Engineer: The target is ADP-ribose glycohydrolase OARD1 from Tephritidae.

Target sequence: MSNCKIKEITGDLFSANEKYSMAHCVAADMRLGKGIAVKFRNKFGQIPRLKQQNVKPGGVAILQDKTRFIYYLVTKQSSWGKPTYQTLHDSLQAMKTHMLKNEVYKLAIPRIGCGLDGLVWQKVKDLLQEVFKDTPIEILVYNYVP

Starting minibinder: MEERQKRRIRRLSRKALRIFLEQRPDFDIQKFLREASGGEEVEHNGGWFTLEEFVEYLFDMVMDMLEDDPDVDPDEAYSIVKEVVESQ

Predicted structure:
């Protein structure tokens, strides 16, 4: 019965209420050296623990931050690569599975896969709606505008 | 670095840029360079990045193509990648 709610917000993702779990796209090499990934690396650290999970493109690496989770959607092998909509889809499915199993219903994300990664936001939004339909999950999408 | 290596890195930089542009046919490099010239973040397809971040992205690709060649000075390689990008 419940349908996913996706809301777009202009603002800083890291201003989101700490009850929201978070996600962003990364490469399997876990460099987190560019874009918003730098803020995730600086705030949550634990790069060795992420590498230890040995997640391949299409999967998700996970850290627990107090009572919430931080999801690292592994969508490409190397930091300079381009993700595909298929690997993003697969990573989102893996995240959804973990979210539902752990009763995670509140998620805050940037416009994942966009910018240097090169995916088109409208297509990514369509993918989010497809993957998360029929779930009671609320997704806040923060669009940073300098 | 020797001139032979500088020419090699220039060729790889142009190759890296070509790969990036082929994957993103809607990316207008000349418009981006104009908008990012002051160090500002520029929007593309819903995401934001600076000229520095763009150059570093291509630099990472070039360094991977070079496969840990000990004759490469990374600082000089970065400067060459930057020069290739900014000459567009």

Analyst: All structures and effects on binding here come from computational prediction, not laboratory measurement.

Engineer: The first step changes binder F to L at position 20 and D to T at 64. F20 grazes target L116, while D64 lies against target W80 and hydrogen-bonds to it. Would the pair bind any differently?

Analyst: Yes, far more weakly in the prediction. The model cannot place this binder reliably, so neither edit can be singled out. The starting design stays.

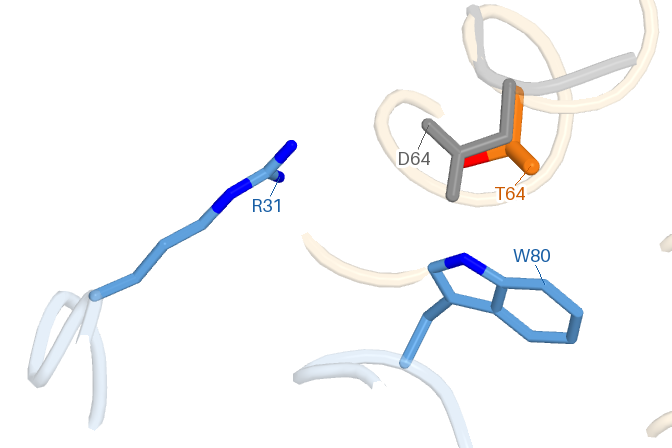
D to T at binder position 64, overlaid on the earlier pose near target R31 and W80, with the old side chain gray, the new one orange and target residues blue. Here and below, any dashes link polar atoms that lie close in one sampled model; a bond that most other predictions lack is treated as absent in the text.

Engineer: Next come H to F at position 44 and F to L at 54. H44 brushes target G115, and F54 brushes target L116. Would these disrupt binding?

Analyst: No, they enhance predicted binding, and both carry forward. F44 makes a backbone-to-backbone hydrogen bond with target G115, while L54 remains a marginal contact. The strand may sit better against the target loop, though either edit could be responsible.

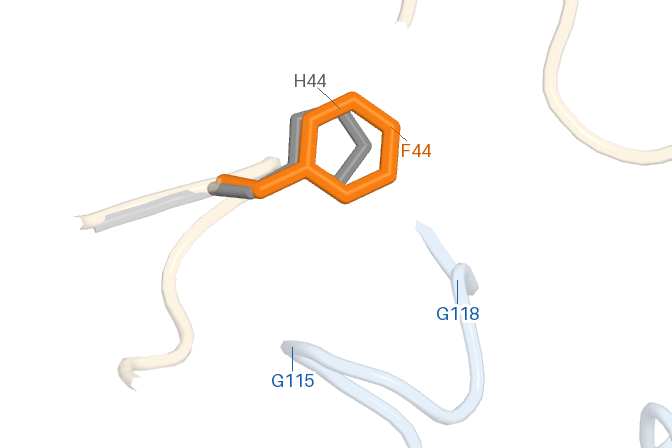
H to F at binder position 44, with target G115 and G118.

Engineer: A77, in the binder's fourth helix, has no consistent target contact. Does A to V at position 77 hurt?

Analyst: No, predicted binding is essentially unchanged. Valine also stays clear of the target, which probably explains it. We keep alanine.

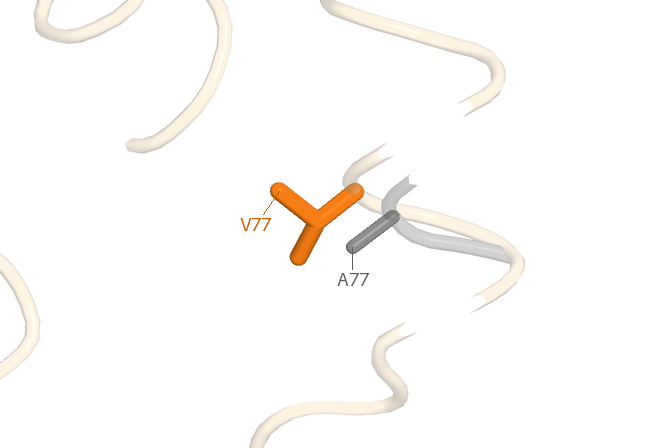
A to V at binder position 77, with no target residue close enough to draw.

Engineer: Now E to Q at position 41, N to P at 45 and D to N at 60. E41 touches target P146. N45 rests on target V120 and hydrogen-bonds to the backbone of G118 and W121. D60 forms salt bridges with target R31 and K34, hydrogen-bonds to S79 and touches W80. Would binding be unaffected?

Analyst: No, it is predicted to drop sharply, with no dependable bound structure, so all are discarded. Proline lacks a backbone NH to donate, and asparagine lacks the charge for salt bridges. Either might matter.

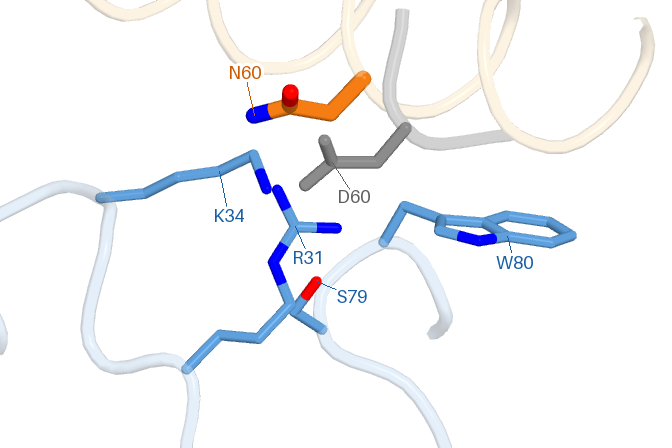
D to N at binder position 60, with target R31, K34, S79 and W80.

Engineer: Take L to A at position 54 and M to L at 61. L54 skims target L116, and M61 leans on target W80. Does the fit improve?

Analyst: No, modelled binding worsens, and neither stays. Both positions keep their contacts, and binder E41 even gains a hydrogen bond to target Y144, so the contacts don't explain the decline.

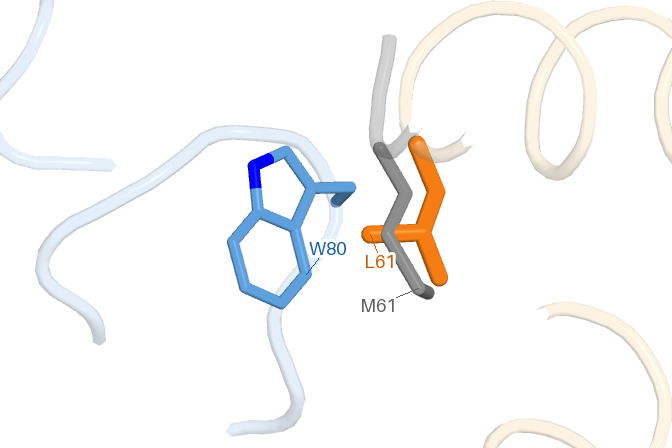
M to L at binder position 61, with target W80.

Engineer: Y57, in the third helix, sits against target K34, W80 and L116 and hydrogen-bonds to the backbone of W80 and G81. Would Y to H at position 57 bind differently from the best design so far?

Analyst: Yes, much more strongly by prediction, so we adopt it. Histidine keeps the packing and the bond to target W80, though not to G81, and binder F44 settles against target G118. A smaller ring that still hydrogen-bonds may fit between these target loops more easily.

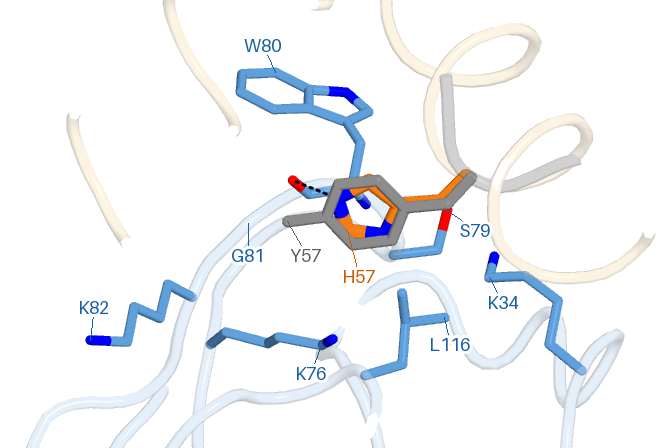
Y to H at binder position 57, with target K34, S79, W80, G81 and L116.

Engineer: Consider R to K at position 24, E to F at 56 and D to Y at 60. R24 lies along target K82 and hydrogen-bonds to the L116 backbone. E56 touches target K34, and D60 engages target R31, K34 and S79. Would this disrupt binding?

Analyst: Yes, severely in the model, which finds no convincing placement. Replacing acids with bulky rings beside positive target residues plausibly costs attraction, but the lysine could also contribute. None is kept.

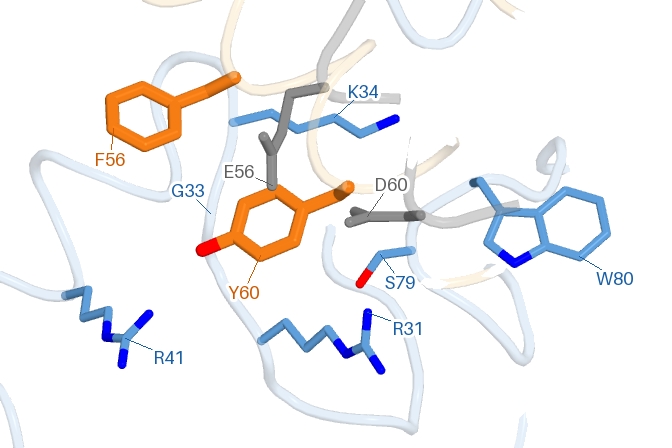
D to Y at binder position 60 and E to F at 56, with target R31, K34, S79 and W80.

Engineer: What about F to R at position 20, F to L at 44 and E to K at 53? F20 now rests on target L116, F44 meets target G115 and G118, and E53 hydrogen-bonds to the target's G35 backbone. Does the set hurt?

Analyst: Yes, predicted binding suffers greatly, and the set is dropped. The bound arrangement is uncertain, so I can only suspect that positive charges are unwelcome beside the target's nonpolar L116 and positive K34.

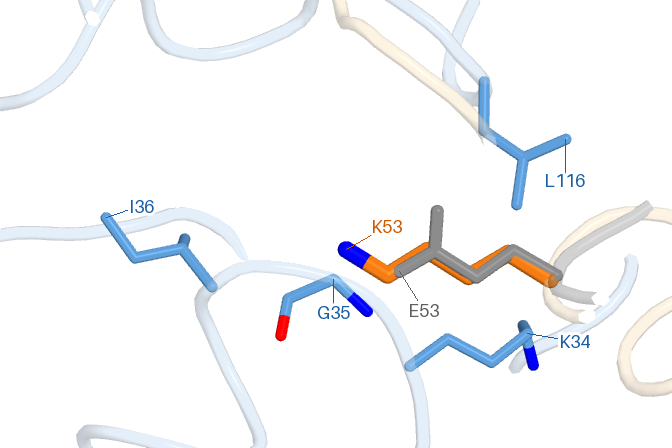
E to K at binder position 53, overlaid on the earlier pose near target K34, G35 and L116.

Engineer: Then G to L at position 47, E to Y at 56 and H to F at 57. G47 lightly touches target C114 and G115, E56 meets target K34, and H57 nestles among target K34, W80 and L116. Would binding stay the same?

Analyst: No, computed binding falls steeply, again without a trustworthy complex, and we keep none. Phenylalanine cannot make histidine's side-chain hydrogen bonds, and leucine may crowd the target loop, but these effects aren't separated.

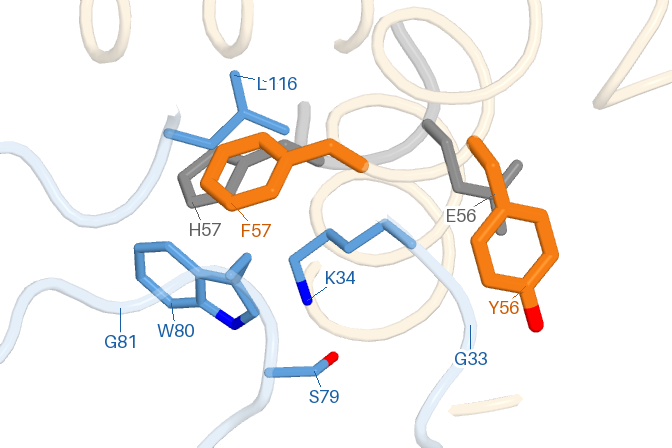
H to F at binder position 57 and E to Y at 56, with target K34, W80 and L116.

Engineer: M61 lies against target W80. Does M to G at position 61 improve complementarity?

Analyst: Yes, predicted binding improves, and glycine carries forward. It hardly reaches target W80, but binder I19 and M65 now contact that ring, while binder D64 loses its hydrogen bond to it. Neighbours apparently can take over the packing.

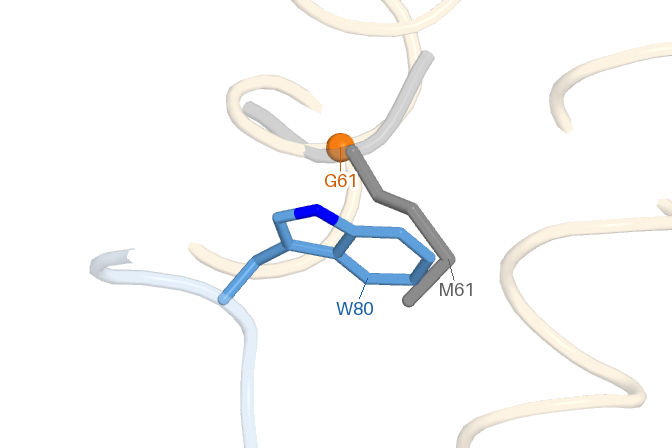
M to G at binder position 61, with target W80.

Engineer: Next are G to K at position 46 and W to Y at 48. G46's backbone hydrogen-bonds to target R111. W48 covers target V145 and P146 and hydrogen-bonds to the Y144 backbone. Would binding differ?

Analyst: Yes, it is predicted to be weaker, so both are set aside. K46 presses on target R111 and W121, bringing positive charges together. Y48 contacts target Y144 and P146 without the hydrogen bond, and binder N45 loses its hold on target V120 and W121. Repulsion, the smaller ring or both could be responsible.

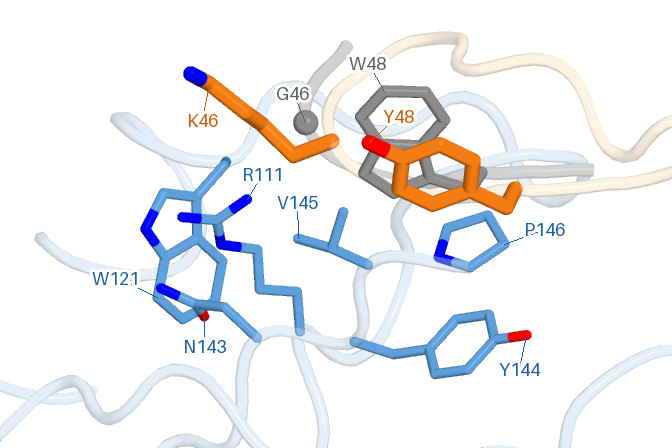
W to Y at binder position 48 and G to K at 46, with target R111, W121, Y144 and P146.

Engineer: R24 still contacts target K82 and hydrogen-bonds to the L116 backbone. Would R to K at position 24, alone, disrupt binding?

Analyst: Yes, heavily in the prediction, so arginine stays. Lysine only grazes target K82 and the L116 to G118 stretch, and the hydrogen bond disappears. Charge is conserved, so arginine's reach and guanidinium group probably matter.

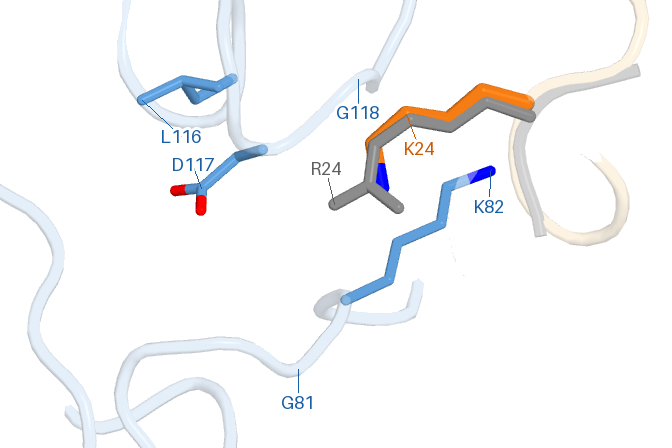
R to K at binder position 24, with target K82, L116, D117 and G118.

Engineer: G47, in the second strand, just brushes target C114 and G115. Does G to Q at position 47 hurt?

Analyst: Yes, modelled binding is far worse, and glycine remains. Glutamine packs against both and hydrogen-bonds to the target's R111 backbone, but binder F44 loses target G115 and G118, and binder R24 slips off target K82. A side chain here seems to displace other contacts.

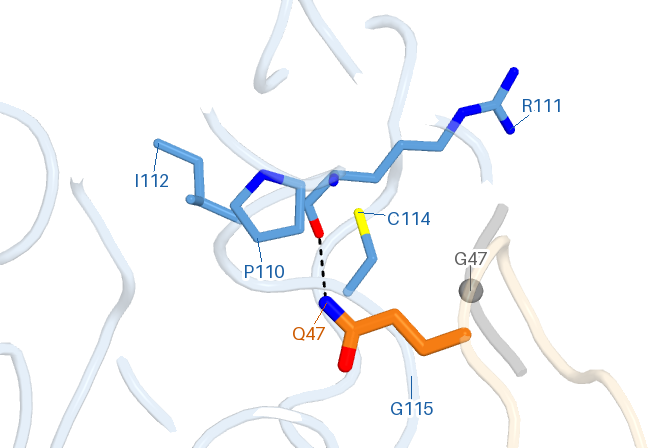
G to Q at binder position 47, with target R111, C114 and G115.

Engineer: R to D at position 24 reverses the charge of the residue touching target K82 and L116. Would binding be unaffected?

Analyst: No, a large drop is predicted, and the edit is discarded. Aspartate forms a salt bridge with target K82, but the bond to L116 goes, as do binder F44's contacts. Pairing charges apparently cannot replace arginine's hold on the target backbone.

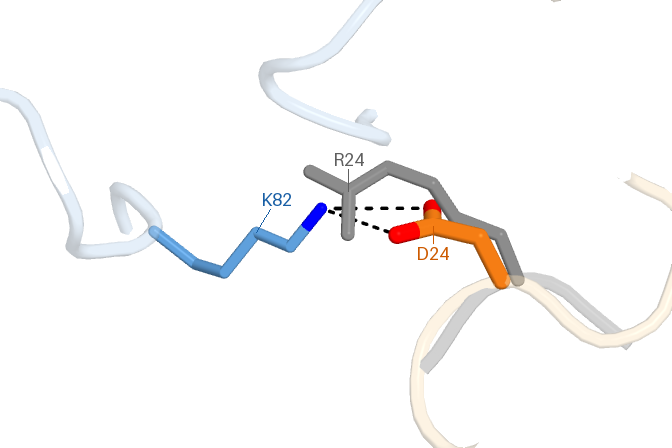
R to D at binder position 24, with target K82 and the old binder overlaid on the new pose.

Engineer: Now E to I at position 41, E to Q at 56 and G to Y at 61. E41 touches target P146, E56 touches target K34, and G61 skims target W80. Does the fit improve?

Analyst: Yes, predicted binding improves, and all carry forward. I41 has no lasting target contact, Q56 keeps target K34, and Y61 packs against target W80. Binder H57 gains a hydrogen bond to the target's S79 backbone, while binder F44 and W48 lose theirs and binder D64 nears the like-charged target D29. Aromatic packing may outweigh those costs, but no edit is isolated.

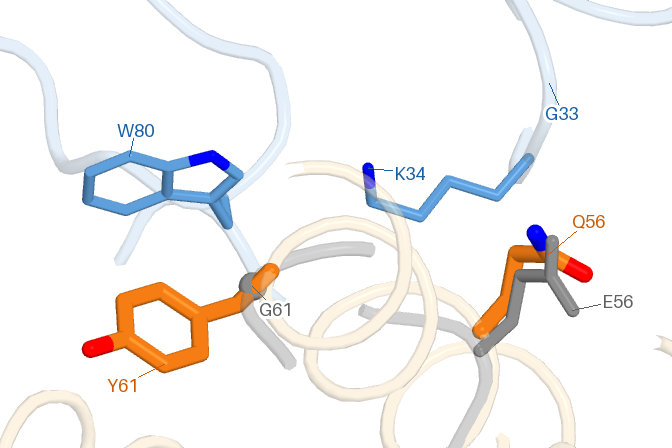
E to Q at binder position 56 and G to Y at 61, with target K34 and W80.

Engineer: In this design, R24 retains its contact with target K82 and its bond to L116. Would R to K at position 24 change binding here?

Analyst: Yes, it is expected to weaken, so arginine stays. Lysine rests against target K82 and G118 but again misses the L116 backbone, the likely cause.

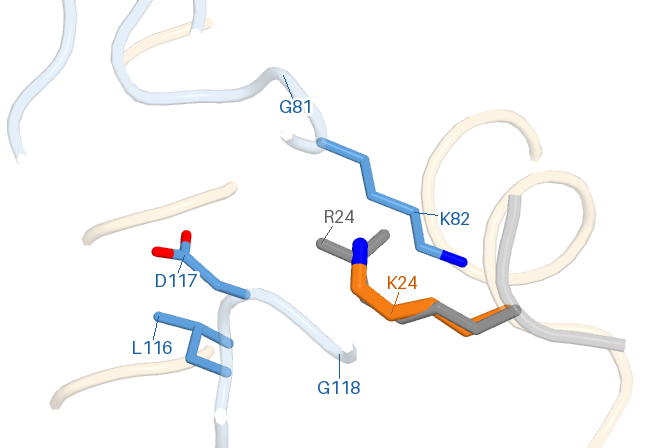
R to K at binder position 24, with target K82, L116 and G118.

Engineer: Which design is best overall?

Analyst: The one that adds I41, Q56 and Y61 to F44, L54 and H57. It has a confidently modelled interface and far better predicted binding than the start.

Final sequence: MEERQKRRIRRLSRKALRIFLEQRPDFDIQKFLREASGGEIVEFNGGWFTLEELVQHLFDYVMDMLEDDPDVDPDEAYSIVKEVVESQ

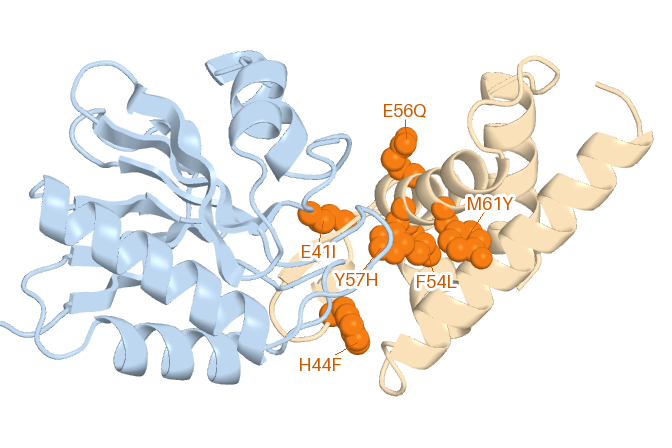
The final complex, with the target pale blue, the binder pale orange and side chains that differ from the start as orange spheres.

Engineer: What does this target want from a binder?

Analyst: The predictions most clearly favor binder R24 reaching the target's L116 backbone, histidine at 57 among target K34, W80 and L116, and glycine at 47 beside target C114 and G115. Binder position 61, facing target W80, accommodates glycine or, with accompanying edits, tyrosine.

Other preferences rest on contacts and combined edits, so they are less certain. The models favor an acid at binder 60 for target R31 and K34, and nonpolar rings at binder 20 and 49 for target L116. They also favor binder F44, N45, G46 and W48 against target G118, W121, R111 and V145, respectively.

They argue against lysine or aspartate at binder 24 and, more tentatively, against positive charge near target R111 or K34, proline at binder 45 and bulky rings at binder 56 or 60. A new contact seems worthwhile only if it costs less than it adds.